Designing a minibinder against an SRPBCC domain protein

How does a small helical protein grip a surface where oily side chains lie among acidic ones? Covering the oily groups sheds water favorably, but covering a carboxylate is costly unless it finds a polar partner. This site on an SRPBCC domain-containing protein from a Leptospiraceae bacterium poses that problem. None of these binders has been made or assayed; all structures and binding effects are computed.

Target: MEKSQTLFRRADEIKDIEHVITVRASIVDAFEALTVPAIMDEWGGGPARVQARPNGRYSLWDGDVVGTVKEVEYPRLIVHSFREISWDDAYLDSIVTWTLEETERGTRITLQHTGLPTRRLREIHDEMWAESFLGPLKVHLEGS

Starting binder, 64 residues: DEEDAAIIAKIKAKLEKLKKIMEELEKERRKSGGSRRLRKLLRRFAPHYLFLLLMLRYVLQPEQ

Here is the predicted structure of the unmutated complex.
């Protein structure tokens, strides 16, 4: 006897952010572009701080985004929490998952961003990833 | 309120700082005629600038 109201909540969870891009670069280069602060600074994530280990620090843009690294499986996975410094203290941190898979011509990068506290923040971050982050990352990795 | 105003002021100050950096880089690009190095430098700052614009939009337009 499943309640129809709980199905609606599951559908809302399915609408979390997901982006998939492919890049003509090795999986190690892709992983390092997401985890090495000097490289992140070069393509647009900086000033960044990343300690790619469980409980390591994570930050972008001089601390405008902060979090904690939750899981690392080199070179295929990094999971970190995510909050903006301006978020209400009552909001729980969201979770970002980067999954990397080798392909014939490079690497497939999947971003998943779950647990954003409001629909409006989800819409804004969907736009941010697509327009402000993934493009510069791809350009950097492909050498131009 | 005062807390929102402080957040807005901080975002605006960072936007102005980044805007000045990007404007100086654009002036140098026009003077030197060299665009590859300067395009790389603009790419360094543009994502942070765009992120801050999105954050300002969120803070100025609270949920309906």
């Amino acid at each position: 006897m499943e309640k129809s109201q709980t199905l609606f909540r599951r559908a809302d969870e399915i609408k979390d952010i997901e982006h998939v891009i492919t890049v003509r670069a090795s999986i190690v280069d892709a992983f390092e572009a997401l985890t090495v602060p000097a490289i992140m600074d070069e393509w647009g994530g900086g000033p960044a701080r990343v300690q790619a280990r469980p409980n390591g620090r994570y930050s972008l843009w001089d601390g405008d985004v902060v979090g904690t690294v939750k899981e690392v499986e080199y070179p295929r996975l990094i999971v970190h929490s995510f909050r903006e410094i301006s978020w209400d203290d009552a909001y729980l941190d969201s979770i970002v998952t980067w999954t990397l898979e080798e392909t014939e011509r490079g690497t497939r990068i999947t971003l998943q961003h779950t647990g954003l506290p409001t629909r409006r923040l989800r819409e804004i971050h969907d736009e941010m990833w697509a327009e402000s982050f993934l493009g510069p990352l791809k350009v950097h990795l492909e050498g131009s | 309120d005062e807390e929102d105003a402080a957040i807005i002021a901080k975002i605006k100050a960072k936007l102005e700082k980044l805007k000045k950096i990007m404007e100086e880089l654009e002036k140098e690009r026009r003077k030197s005629g060299g665009s590859r190095r300067l395009r790389k430098l603009l790419r360094r700052f543009a994502p942070h600038y765009l992120f801050l614009l999105l954050m300002l939009r969120y803070v100025l337009q609270p949920e309906q």

Binder helix 1 passes target D64 and S86, while helix 2 runs across target W61, M128 and I124. Each variant is built on the current lead, the best design so far, and compared with it. All mutations are in the binder.

What happens when the starting design takes K10Y, R44K and H48Y?

Prediction: The variant binds more tightly and becomes the current lead. K10 had no lasting contact, whereas Y10 lies against target D64 and I85 and hydrogen-bonds to D64. Y48 keeps the histidine's contacts with target W61 and D64, adding packing on D62 and a hydrogen bond to the W61 backbone. Binder K14 gains a salt bridge to target D62, and position 44 stays peripheral. Tyrosine plausibly suits this patch by offering both a ring and a hydroxyl, though no mutation is isolated.

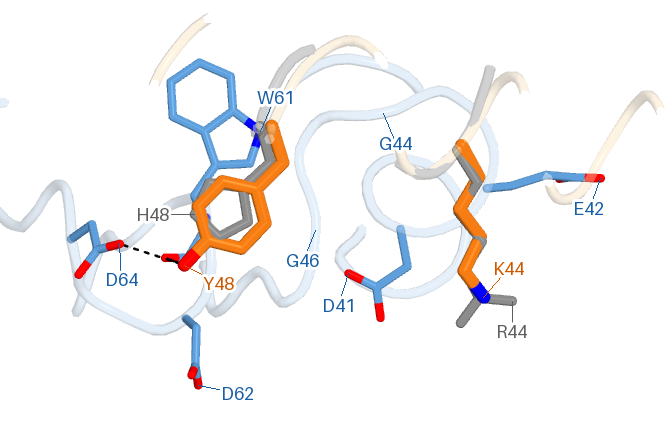
H48Y and R44K near target D41, E42, W61, D62 and D64, with old side chains gray, new ones orange and target residues blue. In every panel, a dashed line is a polar contact in that particular model; the discussion ignores those that don't recur across predictions.

How does the lead respond to P47A and M55H?

Prediction: Affinity decreases sharply, and no reliable bound arrangement emerges. P47 rested on target G44 and P136, while M55 only grazed the stretch from E84 to S86. Losing proline's close fit or introducing a polar ring could be responsible.

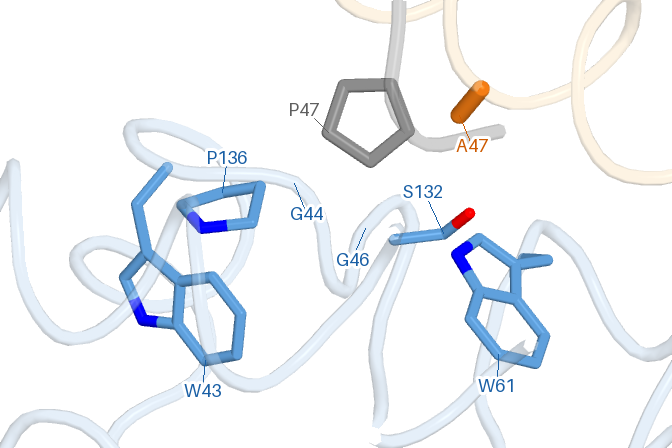
P47A with target W43, G44, S132 and P136.

What about I7L and Y10K in helix 1?

Prediction: Binding is reduced. L7 touches target S86 just as isoleucine did, but K10 gives up the tyrosine's hold on target D64 and I85, and binder K14 loses its bridge to D62. A positive charge near an acid is evidently no guarantee of contact.

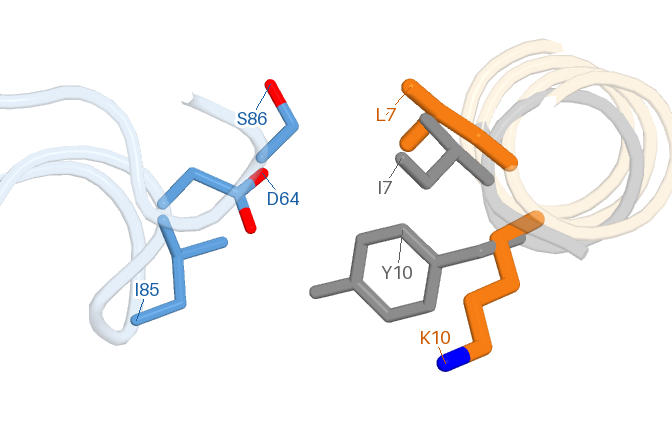
Y10K and I7L near target D64, I85 and S86.

Suppose helix 2 takes L54F and R57A?

Prediction: A large loss, with no dependable model of the complex. In the lead, L54 sits on target E127 and M128, and R57 forms a salt bridge with E127 despite the nearby positive charge of target R120. Alanine cannot make that bridge, but this pair alone does not separate its effect from the ring's.

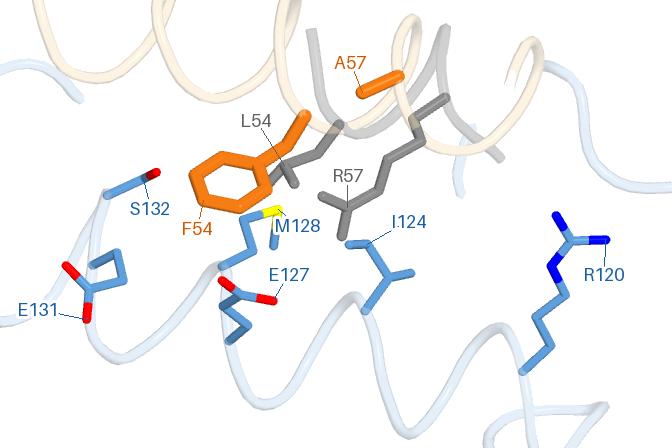
L54F and R57A with target R120, I124, E127 and M128.

Where do K40R and L54Y take us?

Prediction: The variant binds more weakly. R40 merely brushes target E42. Y54 keeps leucine's contacts, reaches target I124 and hydrogen-bonds to E131, but binder Y48 loses its packing on D62, and F51 its backbone hydrogen bond to target S132. The tyrosine may fit at its neighbors' expense.

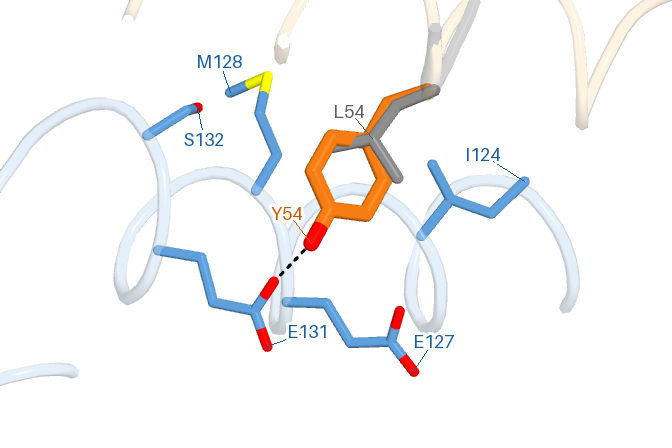
L54Y near target I124, E127, M128 and E131.

What follows from I7N and K14I?

Prediction: Affinity decreases. I7 touched target S86, and K14 paired with target D62 and D64; neither replacement holds a contact. Binder K17 picks up a bridge to D64, but Y10 shifts from D64 and I85 to S86. The lysine at 14 may help keep helix 1 in register.

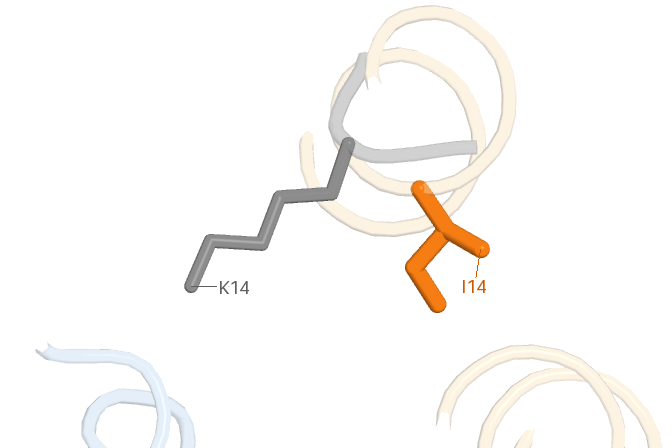
K14I, with the old binder laid onto the new pose and no target residue close enough to draw.

How do K44R, P47L and R57T fare together?

Prediction: Binding is reduced. R44 now hydrogen-bonds to the backbone of target D41, and L47 trades proline's seat on target G44 and P136 for W61, S132 and F133. T57 loses the salt bridge to target E127, and binder K14 loses its bridge to D62. The new contacts apparently do not repay those given up.

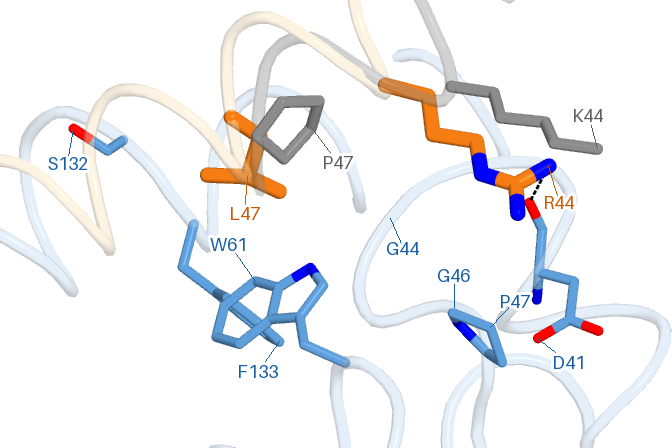
P47L and K44R near target D41, G44, W61, S132 and F133.

And if we make K14L and L52A?

Prediction: The variant binds far more weakly. L14 cannot pair with target D62 or D64, and A52 loses leucine's faint touch on D64. Binder K17 again steps in, while Y10 leaves D64 and I7 leaves S86. Both hydrophobic replacements at 14 thus accompany a loss, suggesting that the charge matters, though these contacts do not explain why this loss is larger.

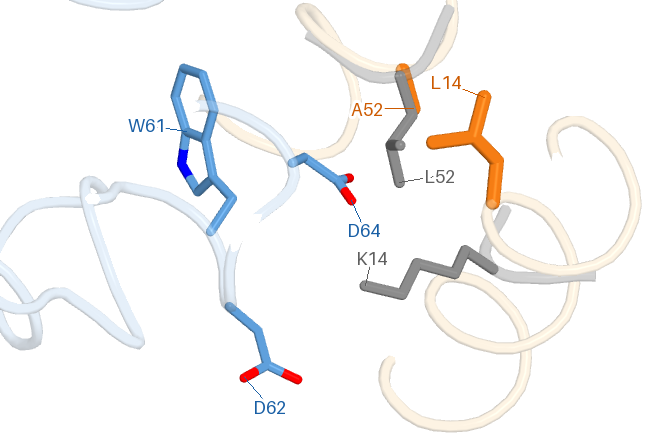
K14L and L52A near target W61, D62 and D64.

What do Y48E and F51Y do at the center of the interface?

Prediction: A steep loss, leaving no trustworthy pose. Glutamate replaces the ring that lay on target W61 and would bring negative charge toward D62 and D64. F51 nestled among target W61, V65, E84 and M128, where an added hydroxyl may lack room. Either could be costly.

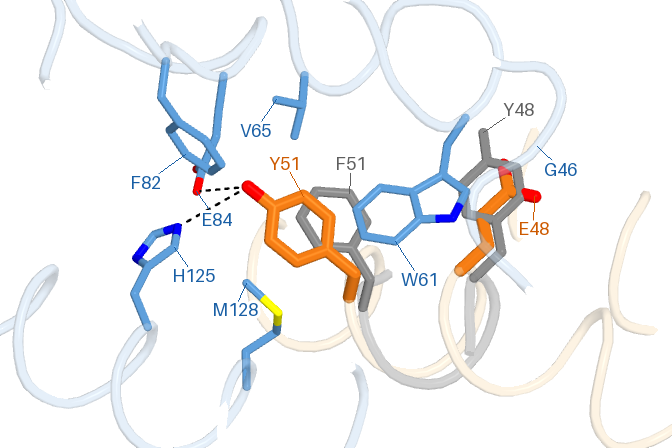
F51Y and Y48E with target W61, V65, E84 and M128.

What if I7M is paired with L54F?

Prediction: Affinity increases, and this variant becomes the current lead. M7 reaches target I85 as well as S86. F54 extends leucine's footprint on target E127 and M128 to I124 and E131, so both side chains plausibly cover more nonpolar surface. Since F54 is accommodated here, R57A becomes the likelier cause of the earlier large loss.

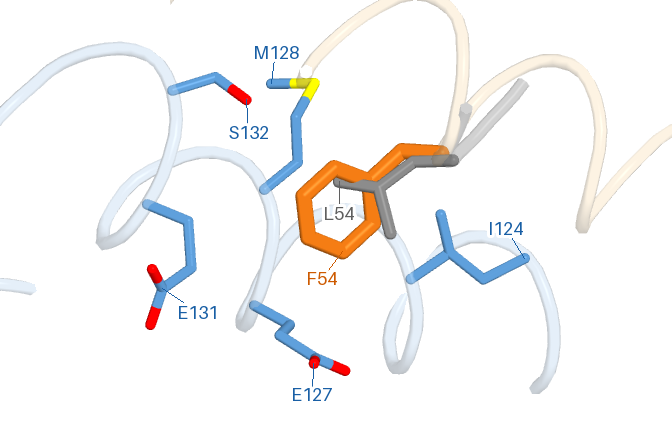
L54F near target I124, E127, M128 and E131.

What comes of tyrosine at both positions, M7Y and F54Y?

Prediction: Binding is reduced. Each tyrosine packs on the same target residues as its predecessor, though binder M55 loses touch with target I85. The contacts offer little explanation, but both variants carrying Y54 fall short, perhaps because its hydroxyl is awkward to accommodate against this helix.

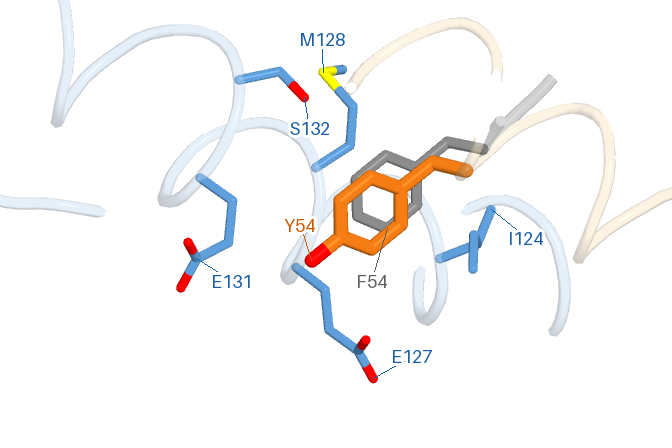
F54Y near target I124, E127, M128 and E131.

How does the acidic patch receive Y48R and L52Y?

Prediction: Affinity falls steeply. R48 still touches target W61 but loses the tyrosine's hydrogen bonds and its packing on D62 and D64. Y52 packs on and hydrogen-bonds to D64, which leucine only skimmed, while binder K14 loses D62. Both charges tried at 48 accompany large losses, suggesting that ring shape and hydroxyl placement matter more than charge here.

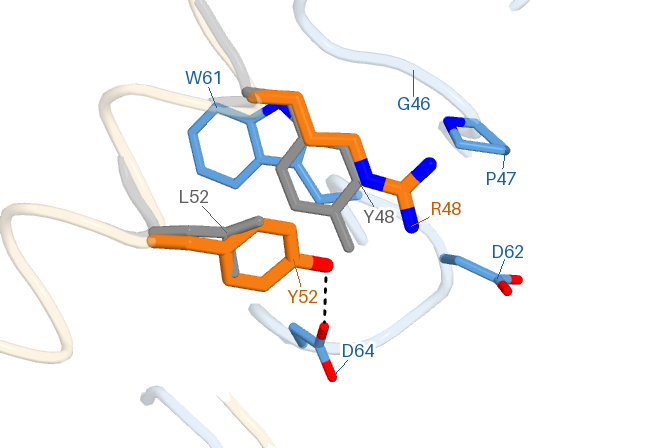
Y48R and L52Y near target W61, D62 and D64.

What should we expect from D4R and S32T?

Prediction: The variant binds more tightly and becomes the current lead. Neither helix 1 position makes a lasting contact with the target before or after, so contacts do not explain the gain. A more positive binder might suit the acidic site, but that is conjecture.

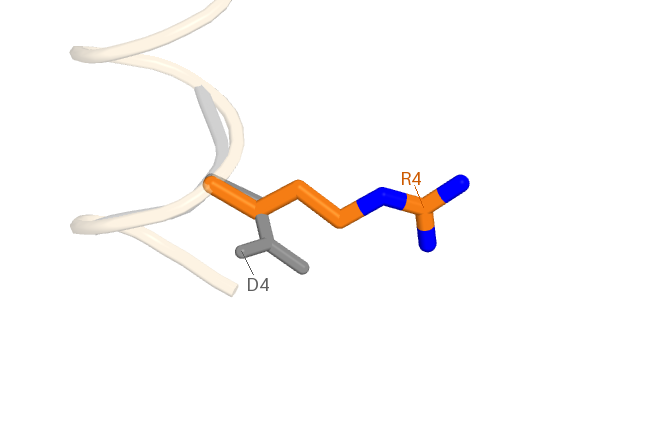
D4R, with no target residue close enough to draw.

How about P47A, M55L and Q61H?

Prediction: A loss. A47 only grazes target S132 and P136, giving up proline's packing. L55 moves from target I85 to E84 and S86, and H61 preserves the backbone hydrogen bond to target R120. Binder Y48 and K14 also lose contacts at the acidic patch. Every variant replacing P47 has fared worse, though always with other mutations present.

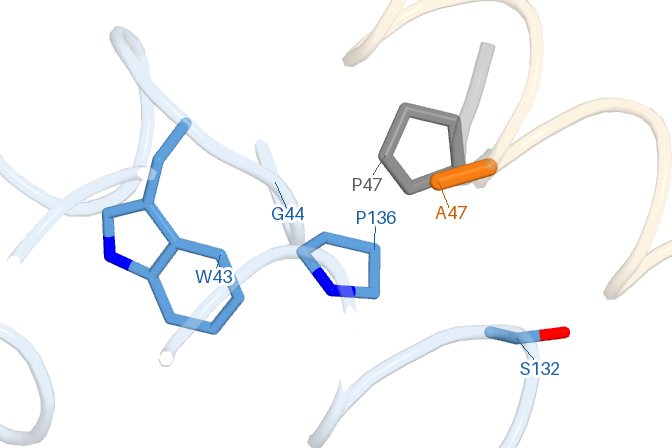
P47A near target W43, G44, S132 and P136.

What is the effect of L50I and Q64A?

Prediction: Binding is essentially unchanged, so the lead stands. I50 settles against target E131 and S132, which leucine scarcely reached, while A64 largely releases target R120. Binder F51 loses its backbone hydrogen bond to S132. These effects may be small, or may cancel.

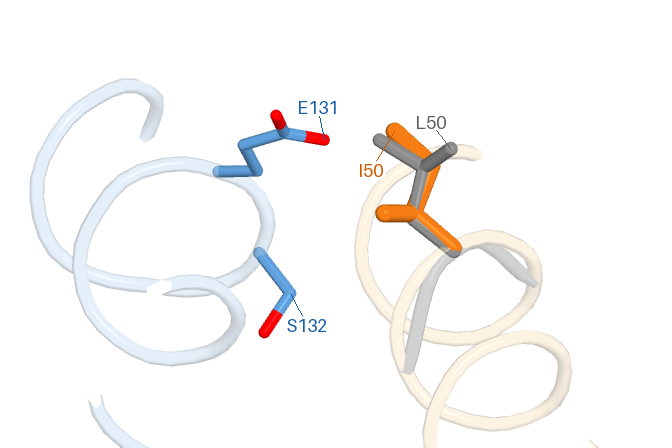
L50I near target E131 and S132.

And when L50I comes with M55L?

Prediction: The variant binds more weakly. I50 touches target S132, again with the loss of F51's backbone bond, and L55 lies on target E84 in place of I85. Since L50I was tolerated in the previous pairing, suspicion falls on M55L, which trades a hydrophobic partner for an acidic one.

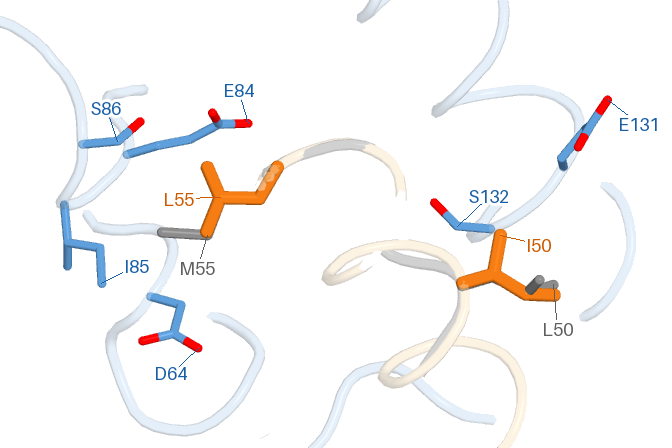
M55L and L50I near target E84, I85, E131 and S132.

The best design overall carries D4R, I7M, K10Y, S32T, R44K, H48Y and L54F. It is predicted to bind far more tightly than the start, with a confidently modelled interface.

Final binder: DEERAAMIAYIKAKLEKLKKIMEELEKERRKTGGSRRLRKLLRKFAPYYLFLLFMLRYVLQPEQ

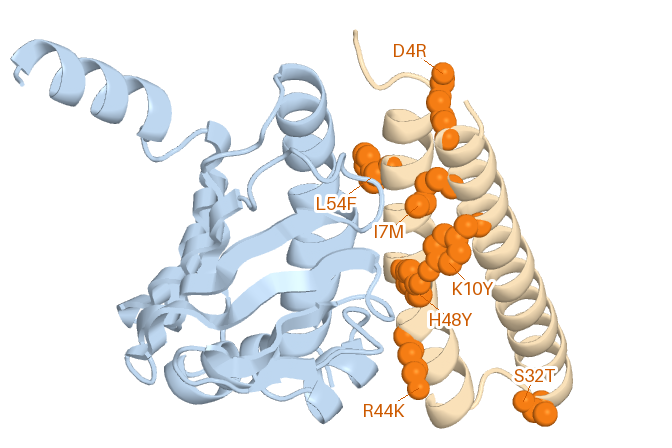
The final complex, with the target pale blue, the binder pale orange and side chains that differ from the start as orange spheres.

So what does this target want? The predictions favor a hydrophobic core, with binder F51 among target W61, V65 and M128, F54 on I124 and M128, and Y58 against R120, L121 and I124. At target D62 and D64 they favor tyrosines at binder 10 and 48, which pack and hydrogen-bond at once, supported by lysine at 14. Around the edges they favor proline at 47 against target G44 and P136, methionines at 7 and 55 reaching target I85, and arginine at 57 paired with target E127.

They disfavor charged residues at 48, lysine at 10, hydrophobic residues at 14, tyrosine at 54, and replacing P47, M55 or R57. Because the mutations came in groups, each preference is an inference, but together they favor covering the nonpolar surface while giving the nearby acids well-placed partners.